Engineering a Minibinder Against a PilZ Protein

The target was a putative type IV pilus assembly PilZ protein from Desulfobacterales, or one domain of it: MRPDERRKYPRIKTDNLMSYACTDDTGQELNQGIGTALDISQGGLLLESHSPIEAKKILLTFIDPDNEFFEINGEIAYCKEIKTGMFQTGIRFSENNKNIRKAIVSIVKTYNVQKQSEK

The starting design was a helical minibinder of 77 residues: MEDIRKELYEIAENAKSKEELKDNVMDYIDELELEEKDKAKVRRVFRGFMPKLEQDGILAMEEMIDFLEKLIKKLNQ

Predicted structure:
């Protein structure tokens, strides 16, 4: 088994609602949906949804509790049905990391606030 | 446009069907003081919620209203 030399960025568990829009090779819009981001890193995101995502390109939209708006462009690496009616999609980010870093900070802040409200 | 949340809740309360809900939300979006490219973003997100509304009802409605309010406010800056 090879060591984890290929993993460049840590993955942070999350439970964030994401709006997604998919396009084909010509840029034509295919469909839109809502999913839950299960983890995120500088390089990608794991999205859970109740519909398969059969596209090459995807635009993710996320708004945090502080009303910050994030749009993230990505490419679908894989989509797998993990059980009946539930799909997990691996997404590689295709754009500059500054917006992704801001999105990660926002997701971490959102998660910590939820944990503290359990007190 | 100050009470985006209130307007969306009123649309949801007055809608007699899922089709009427769709039509009235789209009409509301059409009347926003946003550029067409920004209205297209709001419509896209709303369309993404429609299957979830059919599946999860009131919980999905609250999620949608929160998402749309925040999106419209940010686009309106």
């Amino acid at each position: 088994m090879r060591p984890d030399e290929r993993r460049k960025y840590p993955r942070i568990k999350t439970d964030n609602l994401m709006s997604y829009a998919c396009t084909d090779d010509t840029g034509q819009e295919l469909n839109q949906g809502i999913g839950t981001a299960l983890d995120i890193s500088q390089g990608g995101l794991l999205l859970e949804s109740h519909s398969p995502i059969e596209a090459k390109k995807i635009l993710l939209t996320f708004i945090d509790p502080d009303n910050e708006f994030f749009e993230i462009n990505g490419e679908i690496a894989y989509c797998k049905e993990i059980k009946t009616g539930m799909f997990q999609t691996g997404i590689r980010f295709s754009e500059n990391n500054k917006n992704i870093r801001k999105a990660i900070v926002s997701i971490v802040k959102t998660y910590n606030v939820q944990k503290q409200s359990e007190k | 446009m100050e009470d985006i949340r209130k307007e969306l809740y009123e649309i949801a309360e007055n809608a007699k069907s899922k089709e009427e809900l769709k039509d009235n939300v789209m009409d509301y979006i059409d009347e926003l003081e946003l550029e067409e490219k920004d209205k297209a973003k709001v419509r896209r997100v709303f369309r993404g919620f429609m299957p979830k509304l059919e599946q999860d009802g009131i919980l999905a409605m609250e999620e949608m209203i929160d998402f749309l309010e925040k999106l419209i406010k940010k686009l309106n800056q």

The site lay across the target's β-strands and adjoining loops. It offered the hydrophobic side chains of Leu17, Ile34, Ile63 and Phe69, the polar Ser19, Gln32 and Thr61, and the acidic Glu29, Glu68 and Glu71. The binder met this surface with helices 3 and 4.

All structures and effects on binding described here were computed, not measured. Each step made substitutions in the parent, the best design up to that point, and was compared with it. Below, residues belong to the binder unless assigned to the target.

1. Changing Arg47 to Thr, Gly48 to Asn and Glu63 to Trp gave a much lower predicted affinity. In the parent, Arg47 on helix 3 formed a salt bridge with target Glu29 and a hydrogen bond with target Gln32, Gly48 grazed the strand around target Gly33, and Glu63 on helix 4 lay against target Leu17. The variant could not be placed reliably, perhaps because it lost a charge pair while adding bulk elsewhere.

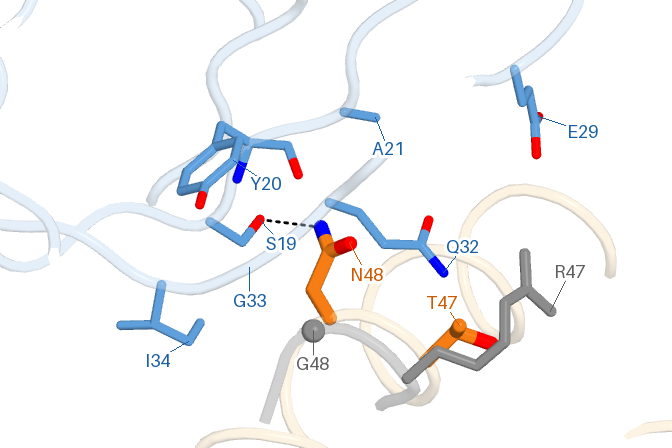
Gly48 to Asn and Arg47 to Thr near target Glu29, Gln32 and Gly33, with old side chains gray, new ones orange and target residues blue. Each close-up shows one of several predicted models, with close polar atoms joined by dashes; the text counts only contacts that most of the models share.

2. Arg47 to Gly and Phe67 to Tyr also left predicted affinity far lower. Glycine could not replace arginine's bonds to target Glu29 and Gln32. Phe67 on helix 4 had rested on target Thr61 and Ile63, where an added hydroxyl may have been costly to bury. No dependable complex emerged to test either explanation.

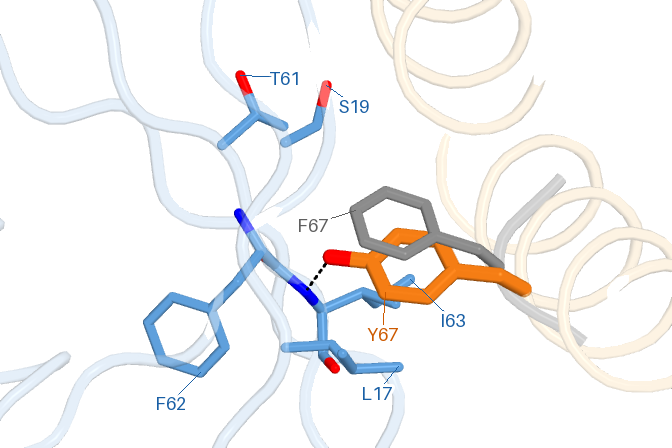
Phe67 to Tyr beside target Leu17, Thr61 and Ile63.

3. With Lys41 to Ala and Arg44 to Ala, predicted affinity was much lower. These helix 3 residues had paired with target Glu71 and Glu29 respectively, and Arg44 had also leaned on target Ala21 and Gln32. The binding mode became uncertain, suggesting that this acidic region favored long, positive side chains.

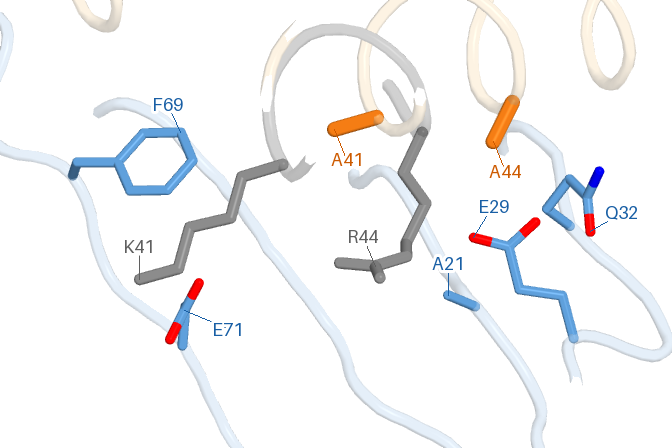
Arg44 to Ala and Lys41 to Ala near target Glu29, Gln32 and Glu71.

4. Phe49 to Ser, Lys52 to Ser, Gln55 to His and Leu71 to Glu lowered predicted affinity sharply. Phe49 had covered target Leu17 and Ile34, Lys52 had shared that isoleucine, and Leu71 had met target Ile63 and Phe69. Gln55 had only brushed target His50. Putting small polar or charged groups against hydrophobic surface was a plausible cause, although the variant's position was unresolved.

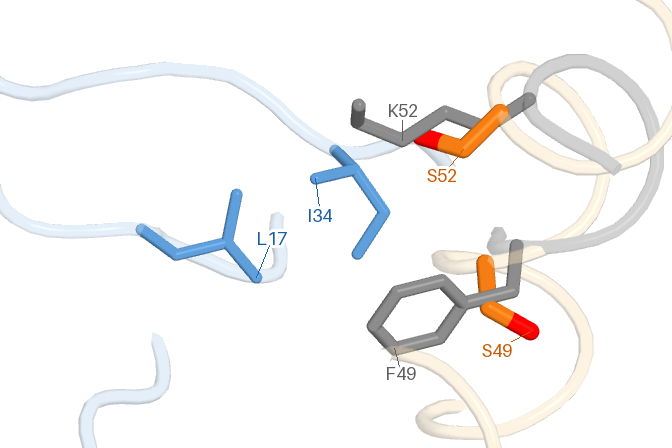
Phe49 to Ser and Lys52 to Ser, overlaid on the parent's pose, with target Leu17 and Ile34.

5. After Val45 to Leu, Glu63 to Val and Lys74 to Trp, predicted affinity was far below the parent's. Val45 had sat against target Ser19 and Glu63 against target Leu17, while Lys74 had paired with target Glu68 and lain along target Phe69. Tryptophan could not keep that salt bridge, and leucine may have crowded the strand, but the modelled complex was too uncertain to tell.

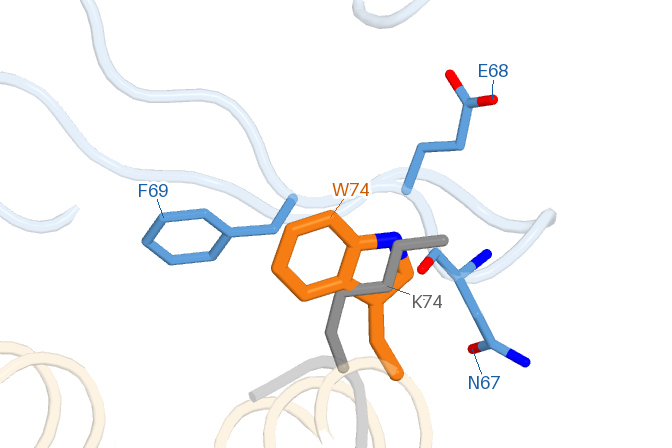
Lys74 to Trp beside target Asn67, Glu68 and Phe69.

6. Lys41 to His, Val45 to His, Gly48 to Gln and Phe67 to Gln produced a much lower predicted affinity. The set removed the lysine paired with target Glu71, enlarged the small residues facing target Ser19 and Gly33, and replaced the ring on target Ile63 with an amide. Any of these could explain why no reliable binding mode was found.

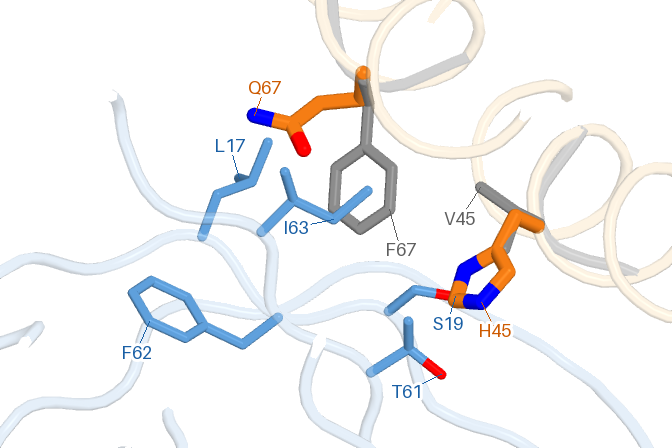
Phe67 to Gln and Val45 to His, overlaid on the parent's pose, with target Ser19, Thr61 and Ile63.

7. Asp38 to Asn and Gln55 to His, both on helix 3, gave a higher predicted affinity. Residue 38 made no consistent contact in either form, His55 grazed target His50 as glutamine had, and Arg44 lost its packing against target Gln32. The contacts therefore did not explain the gain, though removing a negative charge may have suited the acidic site. This variant became the parent.

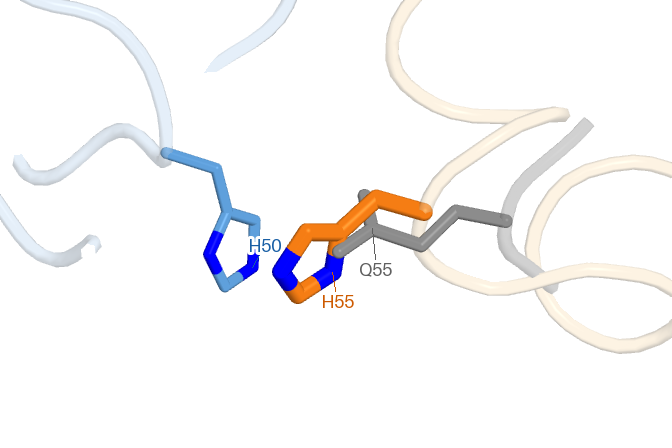
Gln55 to His beside target His50.

8. With Val45 to Ile and Glu63 to Arg, predicted affinity was lower. Arg63 still lay against target Leu17, but Ile45 only skimmed target Ser19, where valine had packed. Nearby, Lys41 left target Phe69, Arg47 lost its hydrogen bond to target Gln32, and Arg44 lost the salt bridge it made in this parent with target Glu71. The larger isoleucine may have shifted helix 3.

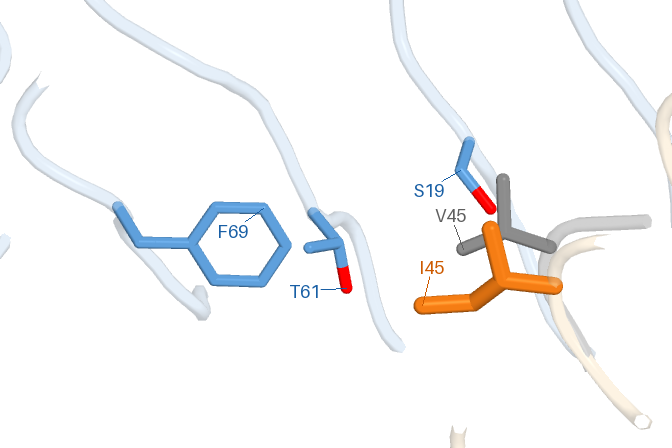
Val45 to Ile near target Ser19, Thr61 and Phe69.

9. Val45 to Asp, Lys52 to Phe and Lys70 to Val lowered predicted affinity greatly. The lysines had rested on target Ile34 and Ile63 respectively, as their flexible hydrocarbon stems allowed. Their stiffer replacements may have fitted poorly, or aspartate may have been costly to bury against target Ser19. The variant had no trustworthy placement.

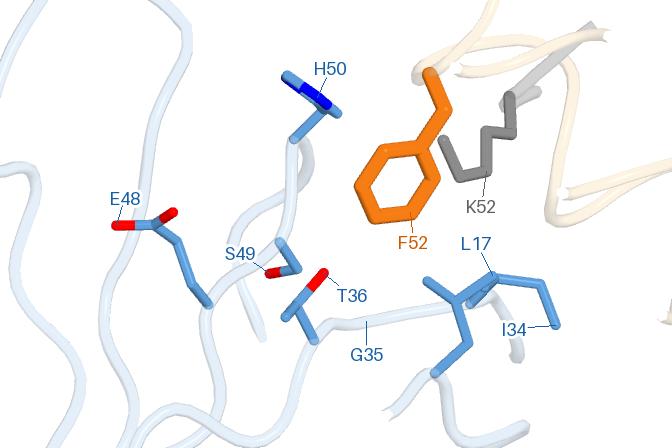
Lys52 to Phe near target Leu17, Ile34 and His50.

10. On helix 4, Glu63 to Gln, Phe67 to Tyr, Lys70 to Asp and Lys74 to Tyr gave a far lower predicted affinity. In the parent, Glu63 and Phe67 touched target Leu17, Phe67 and Lys70 touched target Ile63, and Lys74 paired with target Glu68. Losing both lysines near an acidic region, or again adding a hydroxyl at position 67, might account for the poorly defined complex.

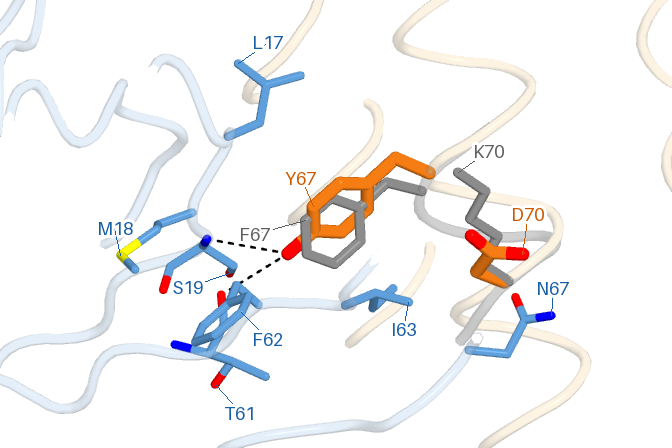
Phe67 to Tyr and Lys70 to Asp near target Thr61, Ile63 and Asn67.

11. Following Arg47 to Ile, Gly48 to Arg, Lys52 to Tyr and Glu63 to Asp, predicted affinity was much lower. Isoleucine could not bond to target Glu29 or Gln32, and arginine needed room that glycine had not. The residues facing target Ile34 and Leu17 changed too, and without a settled binding mode the effects could not be separated.

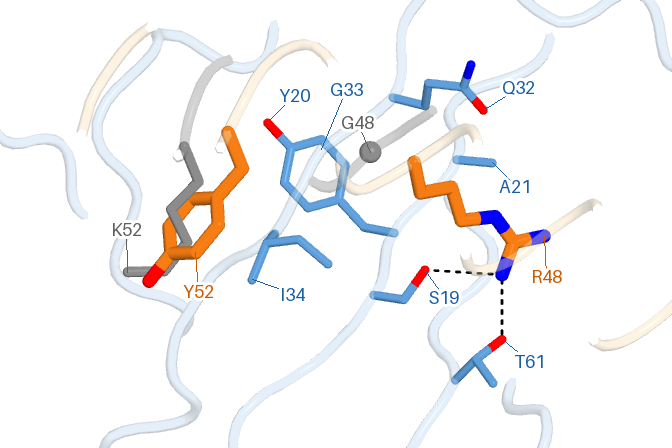
Gly48 to Arg and Lys52 to Tyr near target Gln32, Gly33 and Ile34.

12. Lys52 to Tyr and Lys70 to Arg raised predicted affinity. Tyr52 kept the contact with target Ile34 and extended it to target His50. Arg70 stayed on target Ile63 while adding hydrogen bonds to the target's Thr14, Asn67 and Asp64 backbone, and Asp66 also engaged target Thr14. A broad ring and a guanidinium group seemed to add interactions while preserving packing. Both were carried forward, so Tyr52 alone was unlikely to explain step 11.

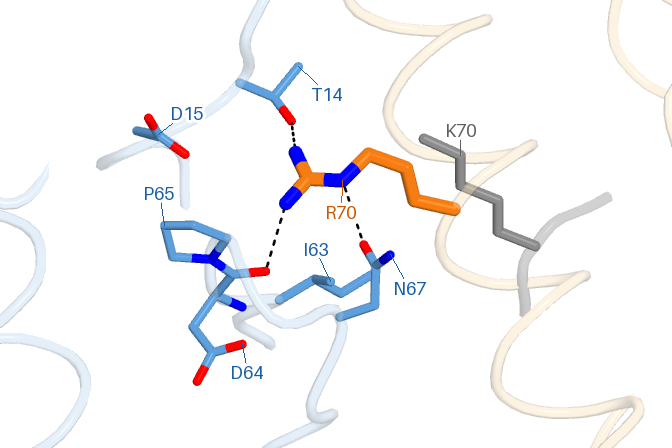
Lys70 to Arg among target Thr14, Ile63, Asp64 and Asn67.

13. With Asp56 to Glu, Glu63 to Gln, Lys74 to Arg and Leu75 to Phe, predicted affinity was higher again. The longer Glu56 formed a hydrogen bond with target His50, which aspartate had scarcely reached, and Phe75 met target Phe69, where leucine had made no lasting contact. Arg74 kept the salt bridge to target Glu68. The gains apparently outweighed the losses: residue 63 left target Ile12 and Thr14 while keeping target Leu17, Asp66 left target Thr14, and Phe67 left target Leu17. All four substitutions were retained.

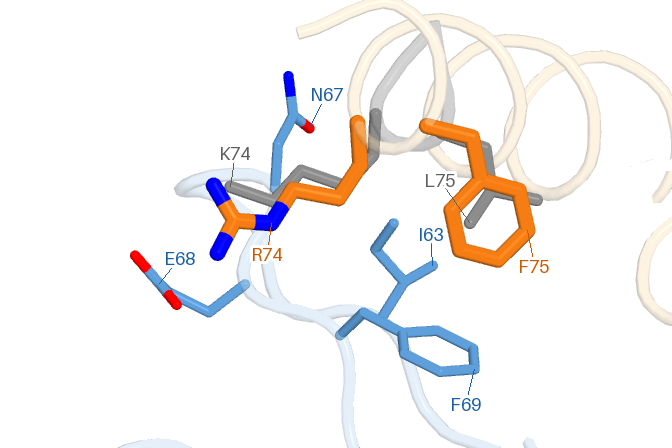
Lys74 to Arg and Leu75 to Phe beside target Glu68 and Phe69.

14. Arg44 to Lys, Tyr52 to Trp and Phe75 to Tyr resulted in lower predicted affinity. Arg44 had touched target Ala21 and bonded to target Thr61 and Glu71, whereas lysine merely lay against target Gln32. Tyr75 hardly reached target Phe69, and Arg47 traded its hydrogen bond to target Gln32 for packing. Trp52 spread onto target Leu17, Gly35 and His50, and Lys41 picked up target Thr61, but these additions apparently did not compensate.

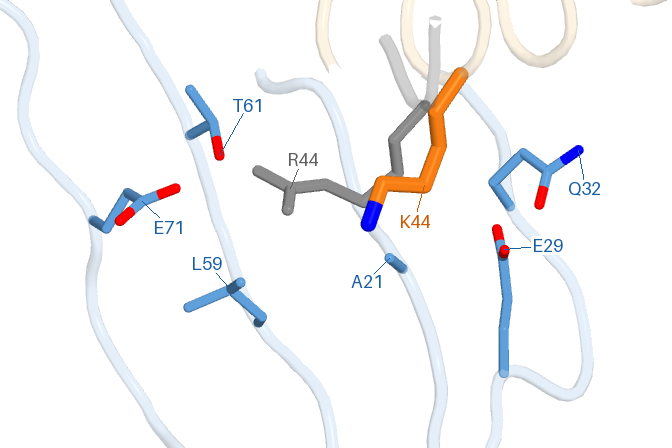
Arg44 to Lys among target Ala21, Gln32, Thr61 and Glu71.

15. Arg44 to Lys, Arg47 to Asn, His55 to Gln and Arg70 to Lys put predicted affinity below the parent's. Lys44 paired with target Glu29 in place of Glu71, and the shorter Asn47 lost the hydrogen bond to target Gln32. Lys70 remained on target Ile63 but lacked arginine's bonds to the backbone of target Asp64 and Pro65. Since residue 55 still met target His50, the lost arginines were the likelier cause.

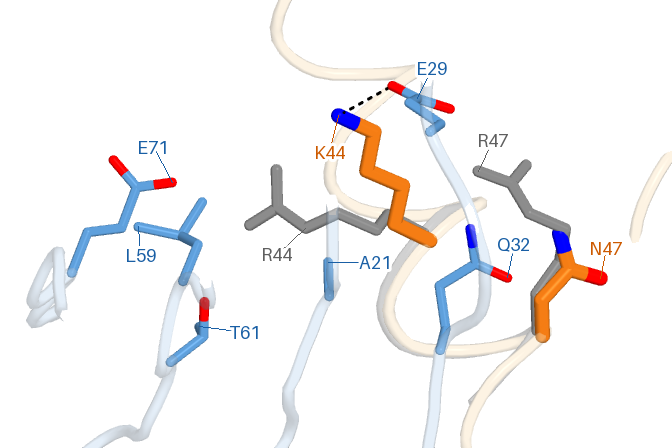
Arg44 to Lys and Arg47 to Asn near target Glu29, Gln32 and Glu71.

16. After Tyr9 to Gln, Tyr28 to Arg and Lys73 to Ile, predicted affinity was higher. These positions, on helices 1, 2 and 4 respectively, had no consistent contact with the target before or after. An effect on the binder's own fold was possible, but the interface offered no explanation. The variant became the parent.

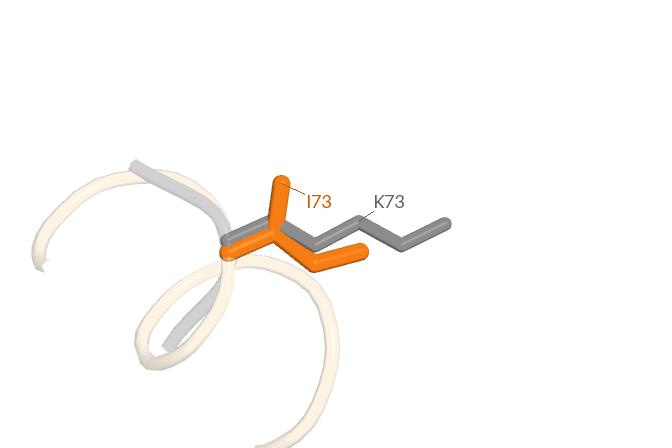
Lys73 to Ile, with no target residue near enough to be drawn.

17. Ala40 to Val, Gly48 to Ala and Gln63 to Glu lowered predicted affinity. Residue 40 stayed clear of the target, and residue 63 remained on target Leu17. Ala48 pressed against target Gln32 and Gly33, which glycine had only grazed. Its methyl group may have hindered the helix's approach, although the restored negative charge at position 63 could also have contributed.

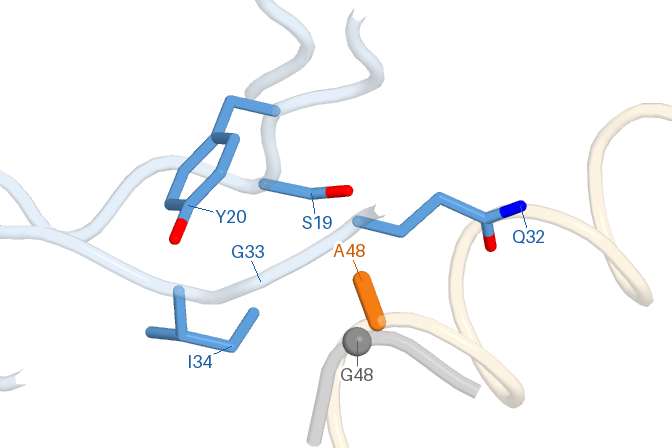
Gly48 to Ala facing target Gln32, Gly33 and Ile34.

18. Glu2 to Pro, Ala60 to Gly and Glu69 to Ser gave a higher predicted affinity and were kept. Neither position 2 in the N-terminal loop nor the two helix 4 positions engaged the target in either form. Elsewhere, Tyr52 regained target His50, and Arg74 gained packing and a backbone hydrogen bond with target Asn67. The benefit was presumably indirect, perhaps through reduced negative charge or a small adjustment of the helices.

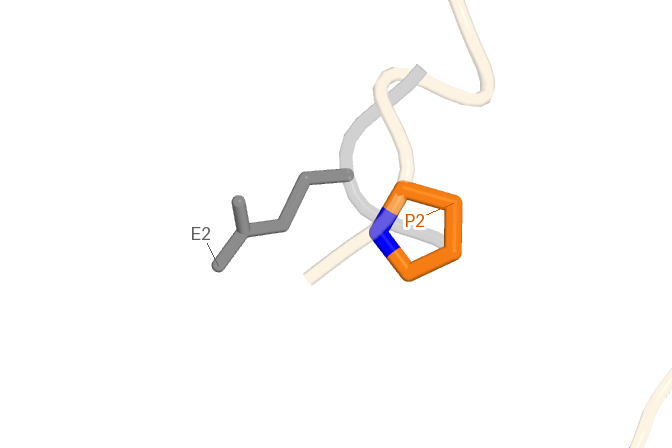
Glu2 to Pro, with no target residue close enough to appear.

The design from step 18 was the best overall. It combined the substitutions of steps 7, 12, 13, 16 and 18, and had a confidently modelled interface and a far higher predicted affinity than the starting design.

Its sequence was: MPDIRKELQEIAENAKSKEELKDNVMDRIDELELEEKNKAKVRRVFRGFMPYLEHEGILGMEQMIDFLSRLIIRFNQ

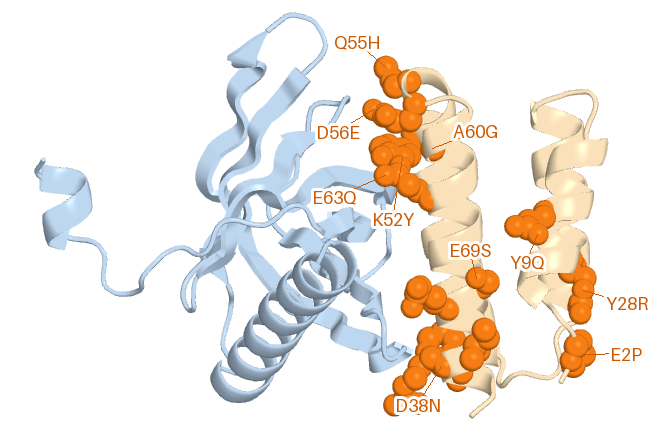
The whole final complex, with the target pale blue, the binder pale orange and side chains that differ from the start shown as orange spheres.

Because substitutions always came in groups, the preferences of individual positions remained inferences. On helix 3, the predictions favored long, positive side chains toward the target's acidic residues: Lys41 and Arg44 for target Glu71, and Arg47 for target Glu29 and Gln32. They favored small residues close to the strands, namely Val45 and Gly48. Further along, Phe49 covered target Leu17 and Ile34, Tyr52 spanned target Ile34 and His50, and His55 and Glu56 engaged that same histidine.

On helix 4, the predictions favored neutral Gln63 against target Leu17, nonpolar Phe67 over target Thr61 and Ile63, and Leu71 and Phe75 around target Phe69. Arginine suited positions 70 and 74, where it could pack against target Ile63 and donate hydrogen bonds to the target backbone, with Arg74 also pairing with target Glu68.

The predictions disfavored variants that enlarged position 45 or 48, put an acid at 45, 70 or 71, added a hydroxyl to Phe67 or Phe75, or replaced the interface arginines, even with lysine. Overall, they favored a close-fitting hydrophobic face bordered by long, positive hydrogen-bond donors.